The target is an acyl-CoA thioesterase from a Deltaproteobacteria bacterium.

Target sequence: MTDEPRETAPRPLLEELFRFSHGHRVRYDEVDAQGIVGNASWLNLIQLGRIEYLRYLGLMLEGGSRSPVQAVVRRGVVDYLAPARFDDALAIRVRTAHLGNRSARLEYIVDNIDTGLRPVTAETVIVCVEMATMRSIAWPEFWRQRVMELEGENVRVGQG

Starting minibinder: MPERLEFFNFESEEEAREAAERLVAEGARLIDAAVYDPEEFPDLSPGGHLVVVVLETEDGTTTLVIFGAPTEELAEKAVARFEELEAEE

Predicted complex (target, then binder):
């Protein structure tokens, strides 16, 4: 049985669960007129973290957008907890919290190295899509194996 | 004060519209609707233009209702259809 945390309760800060981190320095074009990272920029940074996570796992194969199987984001939640500003050094941490048959739930923590604050936490649900049909399919075995190899006991695996 | 954004990426405009209409019926207000180029968020709409409808729910959460359209022209027409939700209030 897999249980997802309810959205009404704060998730505990569990940095030990995150085995992947990507460093990013906030760019000039990522901030608004007040010098603060905007909501759309955060969506881009979450996407960057997800892409680099998959690349680290060897799941961003040659062909990229031409791959016959892609992970498509189906839904997500972003909690904005503190501002981040131009030139701040961020650590974007990503993990797979749940690996289902055709879907996975990724969790994200963004820490600001320069301020010691945590501007963002997030989660997304991704779905394995066969591009020729645009239908969901089961994750390829190599995808599952690489996720489980990195995450170990920290990922919940669904029946399948 | 923490701020929350939720987003839902639907497989079709029809499903997205049903979700947006449900949210409006529950008191959400449409704030914006826009088209994004495919390269801005490729894993949200890997084969087309991303249509993003922005609603604010009664609890203050920003909710994005999202789907892909195959061409810019179709995406722009979809935006116009969603903007009609404002007129119905």
């Amino acid at each position: 049985m897999t249980d997802e945390p309810r959205e009404t309760a704060p998730r505990p800060l569990l940095e030990e669960l995150f085995r992947f981190s990507h460093g990013h320095r906030v760019r000039y074009d990522e901030v608004d007129a007040q010098g603060i990272v905007g909501n759309a920029s955060w969506l881009n940074l979450i996407q960057l973290g997800r892409i680099e996570y998959l690349r680290y796992l060897g799941l961003m194969l040659e062909g990229g957008s031409r791959s016959p199987v892609q992970a498509v984001v189906r839904r997500g939640v972003v909690d904005y907890l503190a501002p981040a500003r131009f030139d701040d050094a961020l650590a974007i941490r990503v993990r797979t919290a749940h690996l289902g048959n055709r879907s996975a739930r990724l969790e994200y923590i963004v820490d600001n190295i320069d301020t010691g604050l945590r501007p963002v936490t997030a989660e997304t649900v991704i779905v394995c899509v066969e591009m020729a049909t645009m239908r969901s399919i089961a994750w390829p075995e190599f995808w599952r194996q690489r996720v489980m190899e990195l995450e170990g006991e920290n990922v919940r695996v669904g029946q399948g | 004060m923490p701020e929350r954004l939720e987003f839902f990426n639907f497989e079709s405009e029809e499903e997205a519209r049903e979700a947006a209409e449900r949210l409006v019926a529950e008191g959400a207000r449409l704030i914006d609707a826009a088209v994004y180029d495919p390269e801005e968020f490729p894993d949200l709409s890997p084969g087309g233009h991303l249509v993003v409808v922005v609603l604010e729910t009664e609890d203050g959460t920003t909710t994005l209702v999202i789907f892909g359209a195959p061409t810019e022209e179709l995406a722009e027409k979809a935006v116009a259809r969603f903007e009609e939700l404002e007129a119905e209030e």

Every structure and every change in binding here is a computer prediction, and none comes from an experiment.

We begin by changing the binder's phenylalanine 7 to tyrosine, and predicted affinity decreases sharply. Phe7 sits in the binder's first strand, making a backbone hydrogen bond with the target's Gly76 and packing against Leu43, Val73, Arg75 and Gly76. With tyrosine, the binder has no reliable placement. The added hydroxyl may lack room or a polar partner. The starting design remains the incumbent, our best so far.

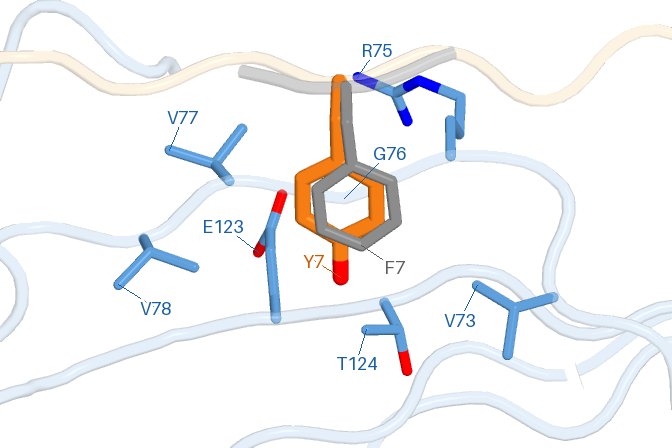
Phenylalanine 7 to tyrosine, overlaid on the incumbent's pose near the target's Val73, Arg75 and Gly76, with the old side chain gray, the new one orange and target residues blue. Only one of the repeated predictions is pictured each time, with dashes for its possible hydrogen bonds; only those that persist from model to model count as bonds in the text.

The next mutant combines leucine 44 to phenylalanine, glutamate 58 to glutamine and glutamate 89 to glutamine. It is predicted to bind better and becomes the incumbent. The binder's loop residue 44 rests on the target's Val73 before and after, while positions 58 and 89 make no lasting contact. A broad ring might cover that valine more fully, but we cannot separate its effect from the removal of negative charge.

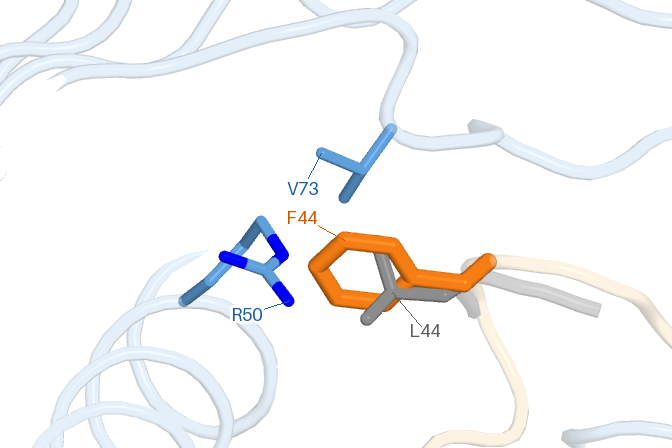
Leucine 44 to phenylalanine, with the target's Arg50 and Val73.

Now take leucine 5 to isoleucine, asparagine 9 to glutamine and phenylalanine 44 back to leucine. The result is a large predicted loss. In the incumbent, Leu5 pairs its backbone with the target's Val78 and packs against Val78 and Tyr80. Asn9 pairs with and leans on the target's Arg74, while its side chain hydrogen-bonds to the backbone of Val73. The mutant has no dependable pose, and we cannot assign the loss to any one mutation.

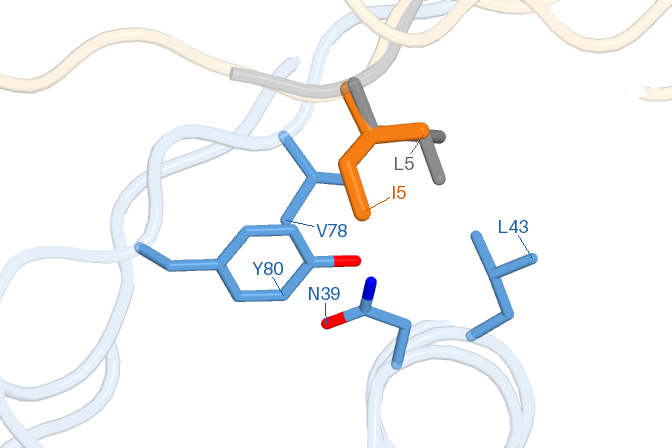
Leucine 5 to isoleucine, overlaid on the incumbent's pose near the target's Leu43, Val78 and Tyr80.

With glutamate 6 to aspartate, the binder is predicted to bind far worse. Glu6 lies in the first strand against the target's Val77, and the aspartate version finds no convincing position. The charge is unchanged, so shorter reach or aspartate's poorer fit to strands may matter.

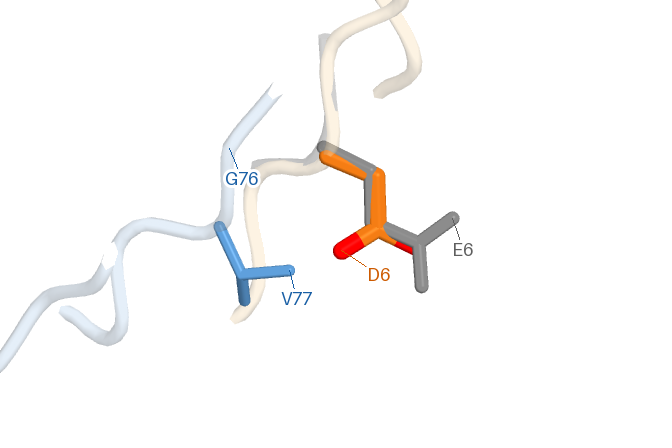
Glutamate 6 to aspartate, overlaid on the incumbent's pose beside the target's Gly76 and Val77.

Changing aspartate 43 to glutamate is predicted to be very harmful. From its loop, the binder's Asp43 forms a salt bridge with the target's helical Arg50, and both touches and pairs backbones with Val73. The mutant cannot be placed with confidence. Perhaps the extra methylene makes it awkward to satisfy both partners.

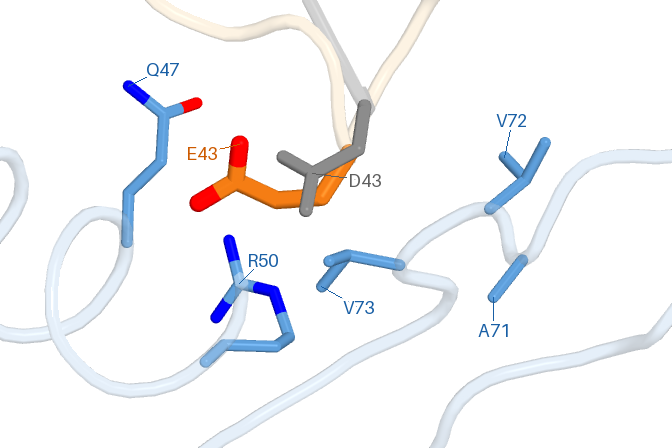
Aspartate 43 to glutamate, overlaid on the incumbent's pose near the target's Gln47, Arg50 and Val73.

For glutamate 40 to arginine, predicted affinity is about the same. This loop residue hydrogen-bonds to the target's Gln47 through its own backbone, which arginine does equally well. That probably explains why a charge reversal is tolerated. We keep the incumbent, with Glu40.

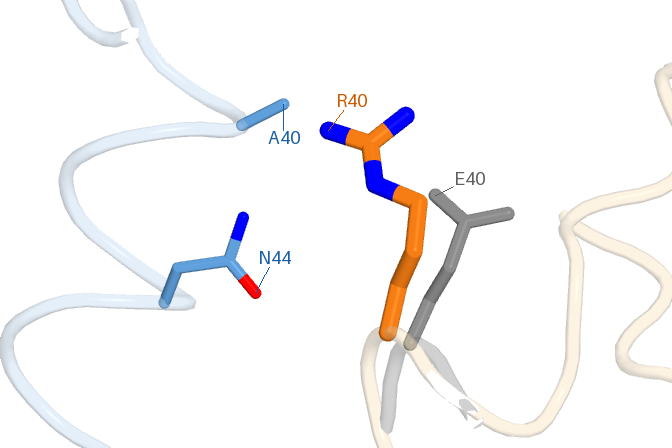
Glutamate 40 to arginine, with the target's Ala40 and Asn44.

Next come arginine 4 to glutamine, glutamate 11 to arginine and glutamate 40 to phenylalanine, and together they make predicted affinity much lower. Residue 4 still lies against the target's Val77, but its salt bridge with Asp79 becomes a hydrogen bond. Residue 11 loses its salt bridge to the target's Arg74 and now only grazes it. The backbone of Phe40 keeps the bond to the target's Gln47 and adds one to Asn44. The lost charge pairing is a plausible cause, though no mutation is isolated.

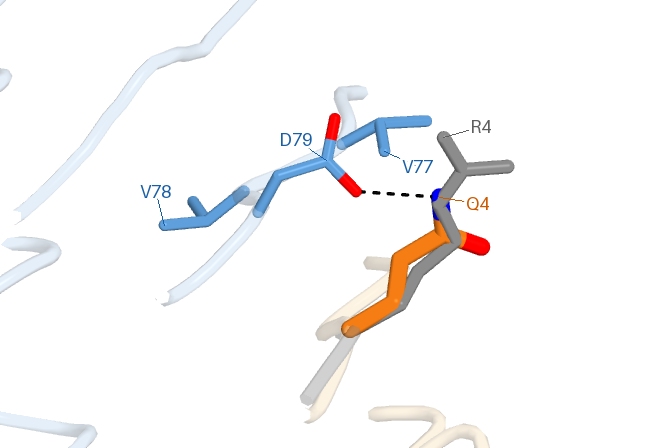
Arginine 4 to glutamine, with the target's Val77, Val78 and Asp79.

Changing phenylalanine 41 to isoleucine brings a predicted loss. The ring of this loop residue lies against Leu43 and Asn44 on a target helix. Isoleucine gives up that packing and merely brushes Gln47, and the neighbouring binder residue, Glu40, loses its hydrogen bond there. Being hydrophobic seems insufficient without the ring's size and shape.

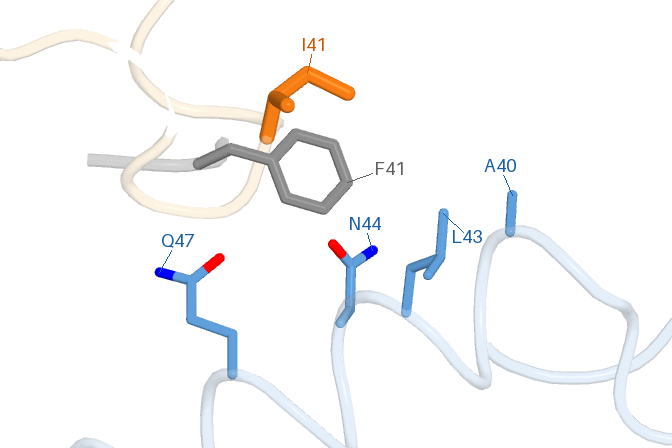
Phenylalanine 41 to isoleucine, with the target's Leu43, Asn44 and Gln47.

Back in the first strand, phenylalanine 7 to histidine is predicted to bind much worse. No trustworthy pose replaces the packing around the target's Leu43 and Val73. Histidine and tyrosine are both aromatic, but both bring polar atoms, which suggests that this site prefers a purely hydrocarbon ring.

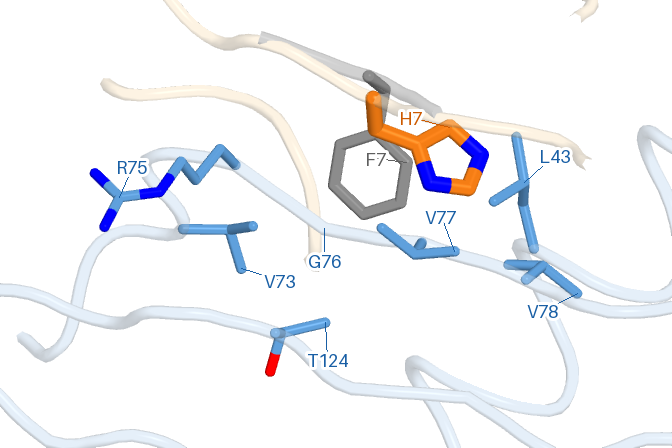
Phenylalanine 7 to histidine, overlaid on the incumbent's pose near the target's Leu43, Val73 and Gly76.

When we change asparagine 9 to glutamate, predicted affinity decreases steeply. A negative charge beside the target's Arg74 might look attractive, yet the binder has no well-defined pose. Asparagine's amide can donate a hydrogen bond to the backbone of the target's Val73. A carboxylate cannot, and that may be the problem.

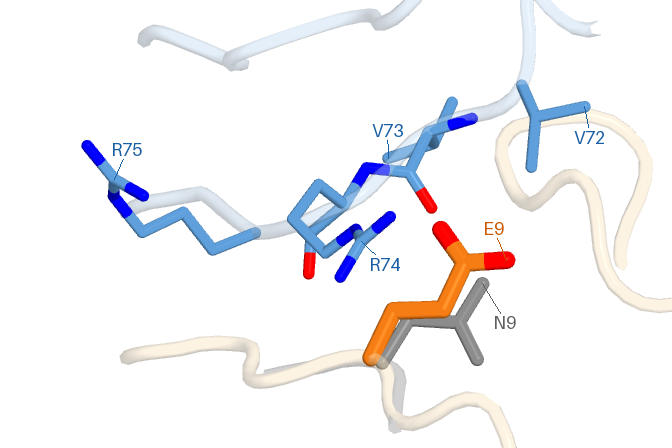
Asparagine 9 to glutamate, overlaid on the incumbent's pose near the target's Val73 and Arg74.

Turning phenylalanine 41 to aspartate gives a large predicted loss. The small, charged side chain leaves the target's Leu43 and Asn44 and finds no stable partner. The rest of the loop loosens too: Glu40 loses its bond to the target's Gln47, Asp43 its backbone bond to Val73, and Pro46 its packing on Val72. The binder's Pro2 does gain contact with the target's Leu81. Taken with the isoleucine result, this suggests that Phe41 helps seat the whole loop.

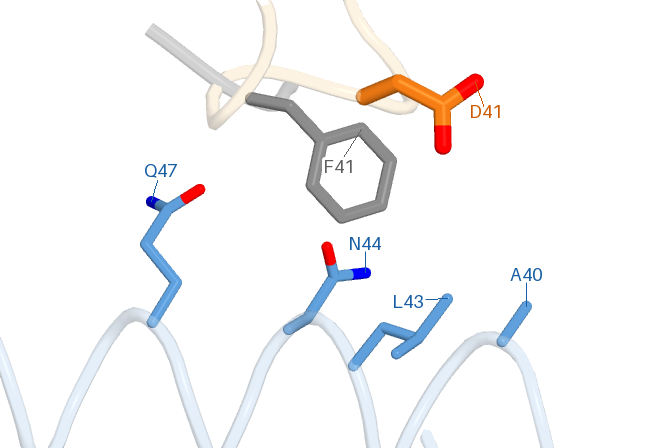
Phenylalanine 41 to aspartate, with the target's Leu43, Asn44 and Gln47.

The mutation of alanine 33 to methionine is predicted to be helpful, and this mutant becomes the incumbent. Position 33 is in the binder's second strand, and neither residue makes persistent contact with the target. The contacts therefore offer no explanation, and better packing within the binder is only a guess.

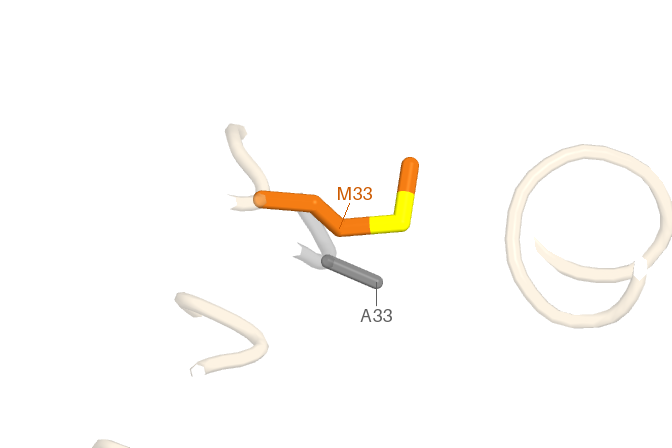
Alanine 33 to methionine, with no target residue near enough to show.

On this new background, aspartate 43 to glycine makes predicted affinity lower. The backbone bond with the target's Val73 survives, but the salt bridge to Arg50 and the packing on Val73 go. The binder's Pro46 also loses a contact that it makes in the incumbent with the target's Gln70. Backbone pairing alone appears not to be enough here.

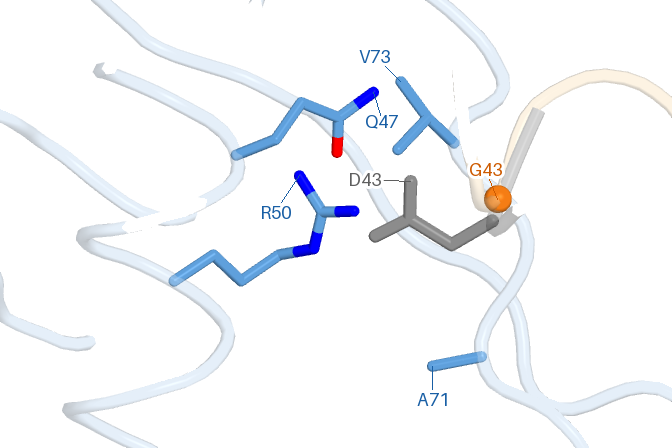
Aspartate 43 to glycine, with the target's Gln47, Arg50 and Val73.

We revisit aspartate 43 to glutamate, now with Met33 present, and it is predicted to bind worse than the incumbent, though by less than before. This time there is a pose, retaining the salt bridge to the target's Arg50 and the backbone bond with Val73. However, residue 43 no longer packs against Val73, and the binder's Pro46 again leaves the target's Gln70. So aspartate's length seems to count as well as its charge.

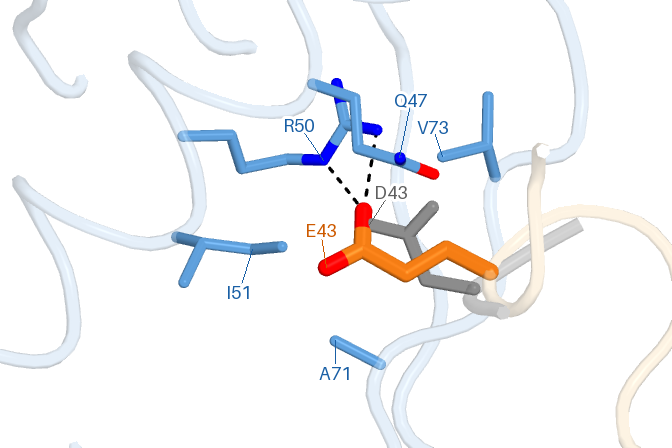
Aspartate 43 to glutamate, with the target's Arg50, Ala71 and Val73.

With glutamate 6 to alanine, predicted affinity is far lower. In the incumbent, Glu6 only skims the target's Gly76 and Val77, yet the mutant has no reliable pose. Such light contact does not explain the result. Since aspartate also fares badly, the longer side chain may help support the binder's own strand.

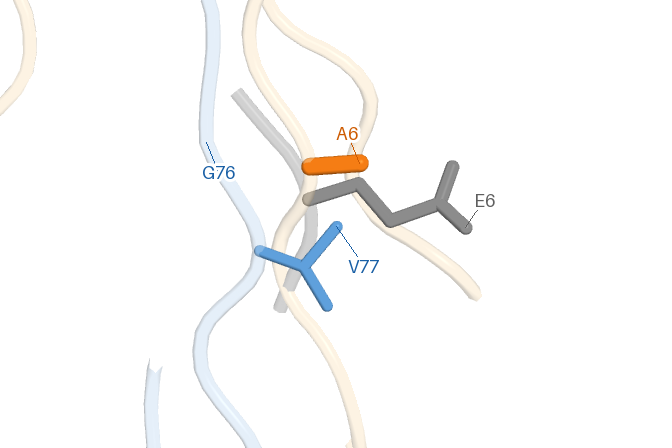
Glutamate 6 to alanine, with the target's Gly76 and Val77.

Changing asparagine 9 to phenylalanine is predicted to be strongly harmful. The residue still pairs backbones with the target's Arg74 and packs against it, but the side-chain bond to Val73 is gone. Nearby, the binder's Asp43 gains contact with the target's Gln47, while Pro46 loses Gln70. A bulky ring seems unable to stand in for that hydrogen bond.

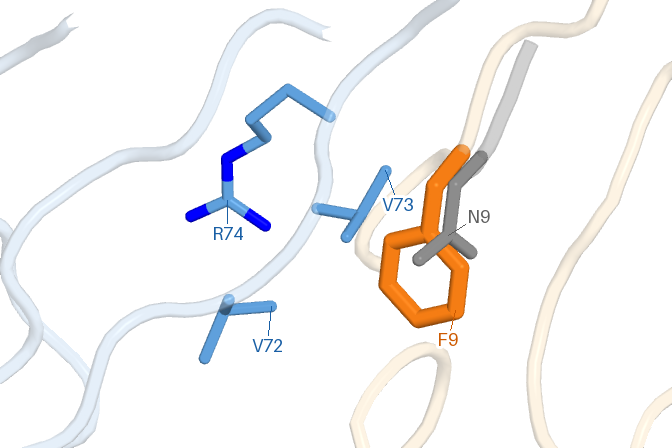
Asparagine 9 to phenylalanine, with the target's Val72, Val73 and Arg74.

For asparagine 9 to lysine, we see a heavy predicted loss. The contacts shift as they do with phenylalanine, and lysine also puts a positive charge close to the target's Arg74. Repulsion may contribute, but acidic, aromatic and basic replacements all do poorly. The common thread is probably the loss of a short amide that fits the backbone of the target's Val73.

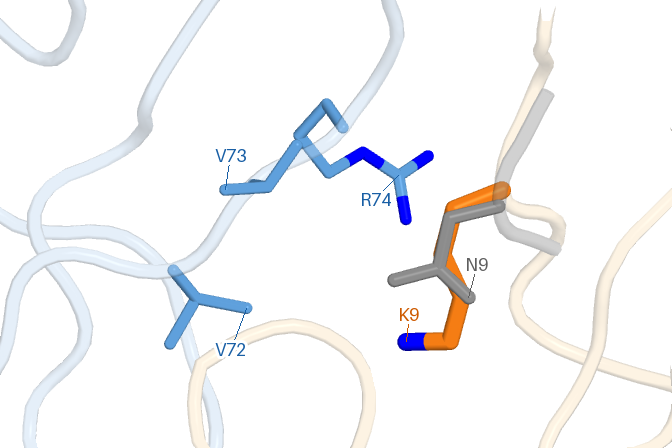
Asparagine 9 to lysine, with the target's Val72, Val73 and Arg74.

Now we change glutamate 3 to lysine, and predicted affinity increases, giving us a new incumbent. Both residues sit in the first strand, pair backbones with the target's Tyr80 and pack against it. Lysine's long hydrocarbon stem could suit the ring, or its charge could be favourable, but the unchanged contacts do not tell us.

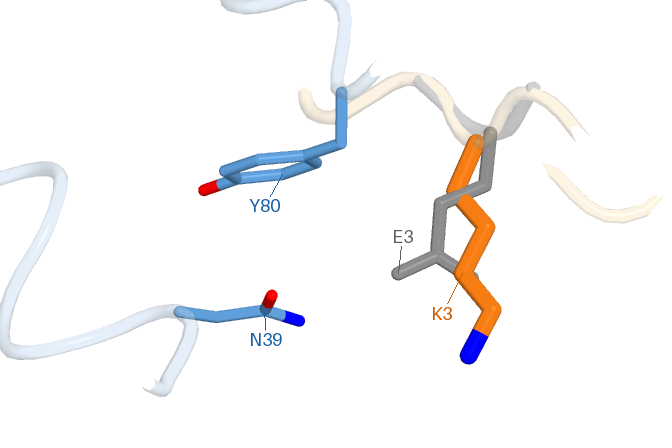
Glutamate 3 to lysine, with the target's Asn39 and Tyr80.

That mutant is the best design overall, and it is predicted to bind far better than the starting one. It carries forward Lys3, Met33, Phe44, Gln58 and Gln89.

Final sequence: MPKRLEFFNFESEEEAREAAERLVAEGARLIDMAVYDPEEFPDFSPGGHLVVVVLETQDGTTTLVIFGAPTEELAEKAVARFEELEAEQ

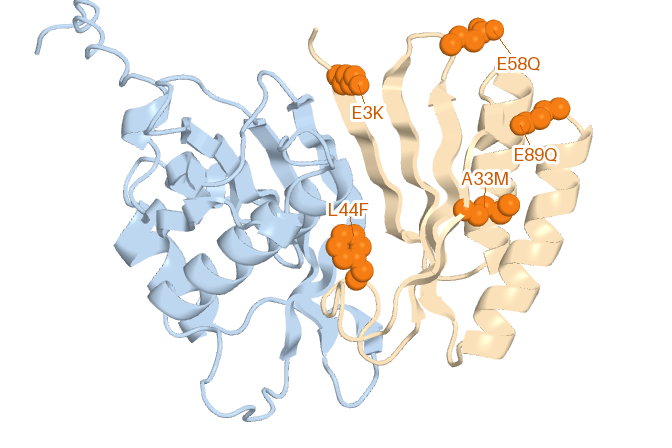
The final complex, with the target pale blue, the binder pale orange and the side chains that differ from the start as orange spheres.

So what does this target want? The predictions favor a binder strand that pairs its backbone along the target's Arg74 to Tyr80, through binder positions 3, 5, 7 and 9. They favor a nonpolar phenylalanine ring at 7 and asparagine at 9, whose short amide reaches the target's backbone. Leu5 covers the target's Val78 and Tyr80, and lysine is preferred to glutamate at 3. Arg4 and Glu11 complement the target's Asp79 and Arg74, although the evidence for them, as for Leu5, comes only from combined mutations.

The predictions also favor a binder loop with Phe41 against the target's Leu43 and Asn44, and the short acid Asp43 facing the target's Arg50. The binder's Phe44 covers the target's Val73, though its benefit is not isolated from Gln58 and Gln89. Position 40 works through its backbone and tolerates a charge reversal, and Met33 is favored without touching the target. The changes to avoid, by these predictions, are a polar ring at 7, a shorter side chain at 6, a replacement for asparagine at 9, loss of the ring at 41, and a longer or absent side chain at 43.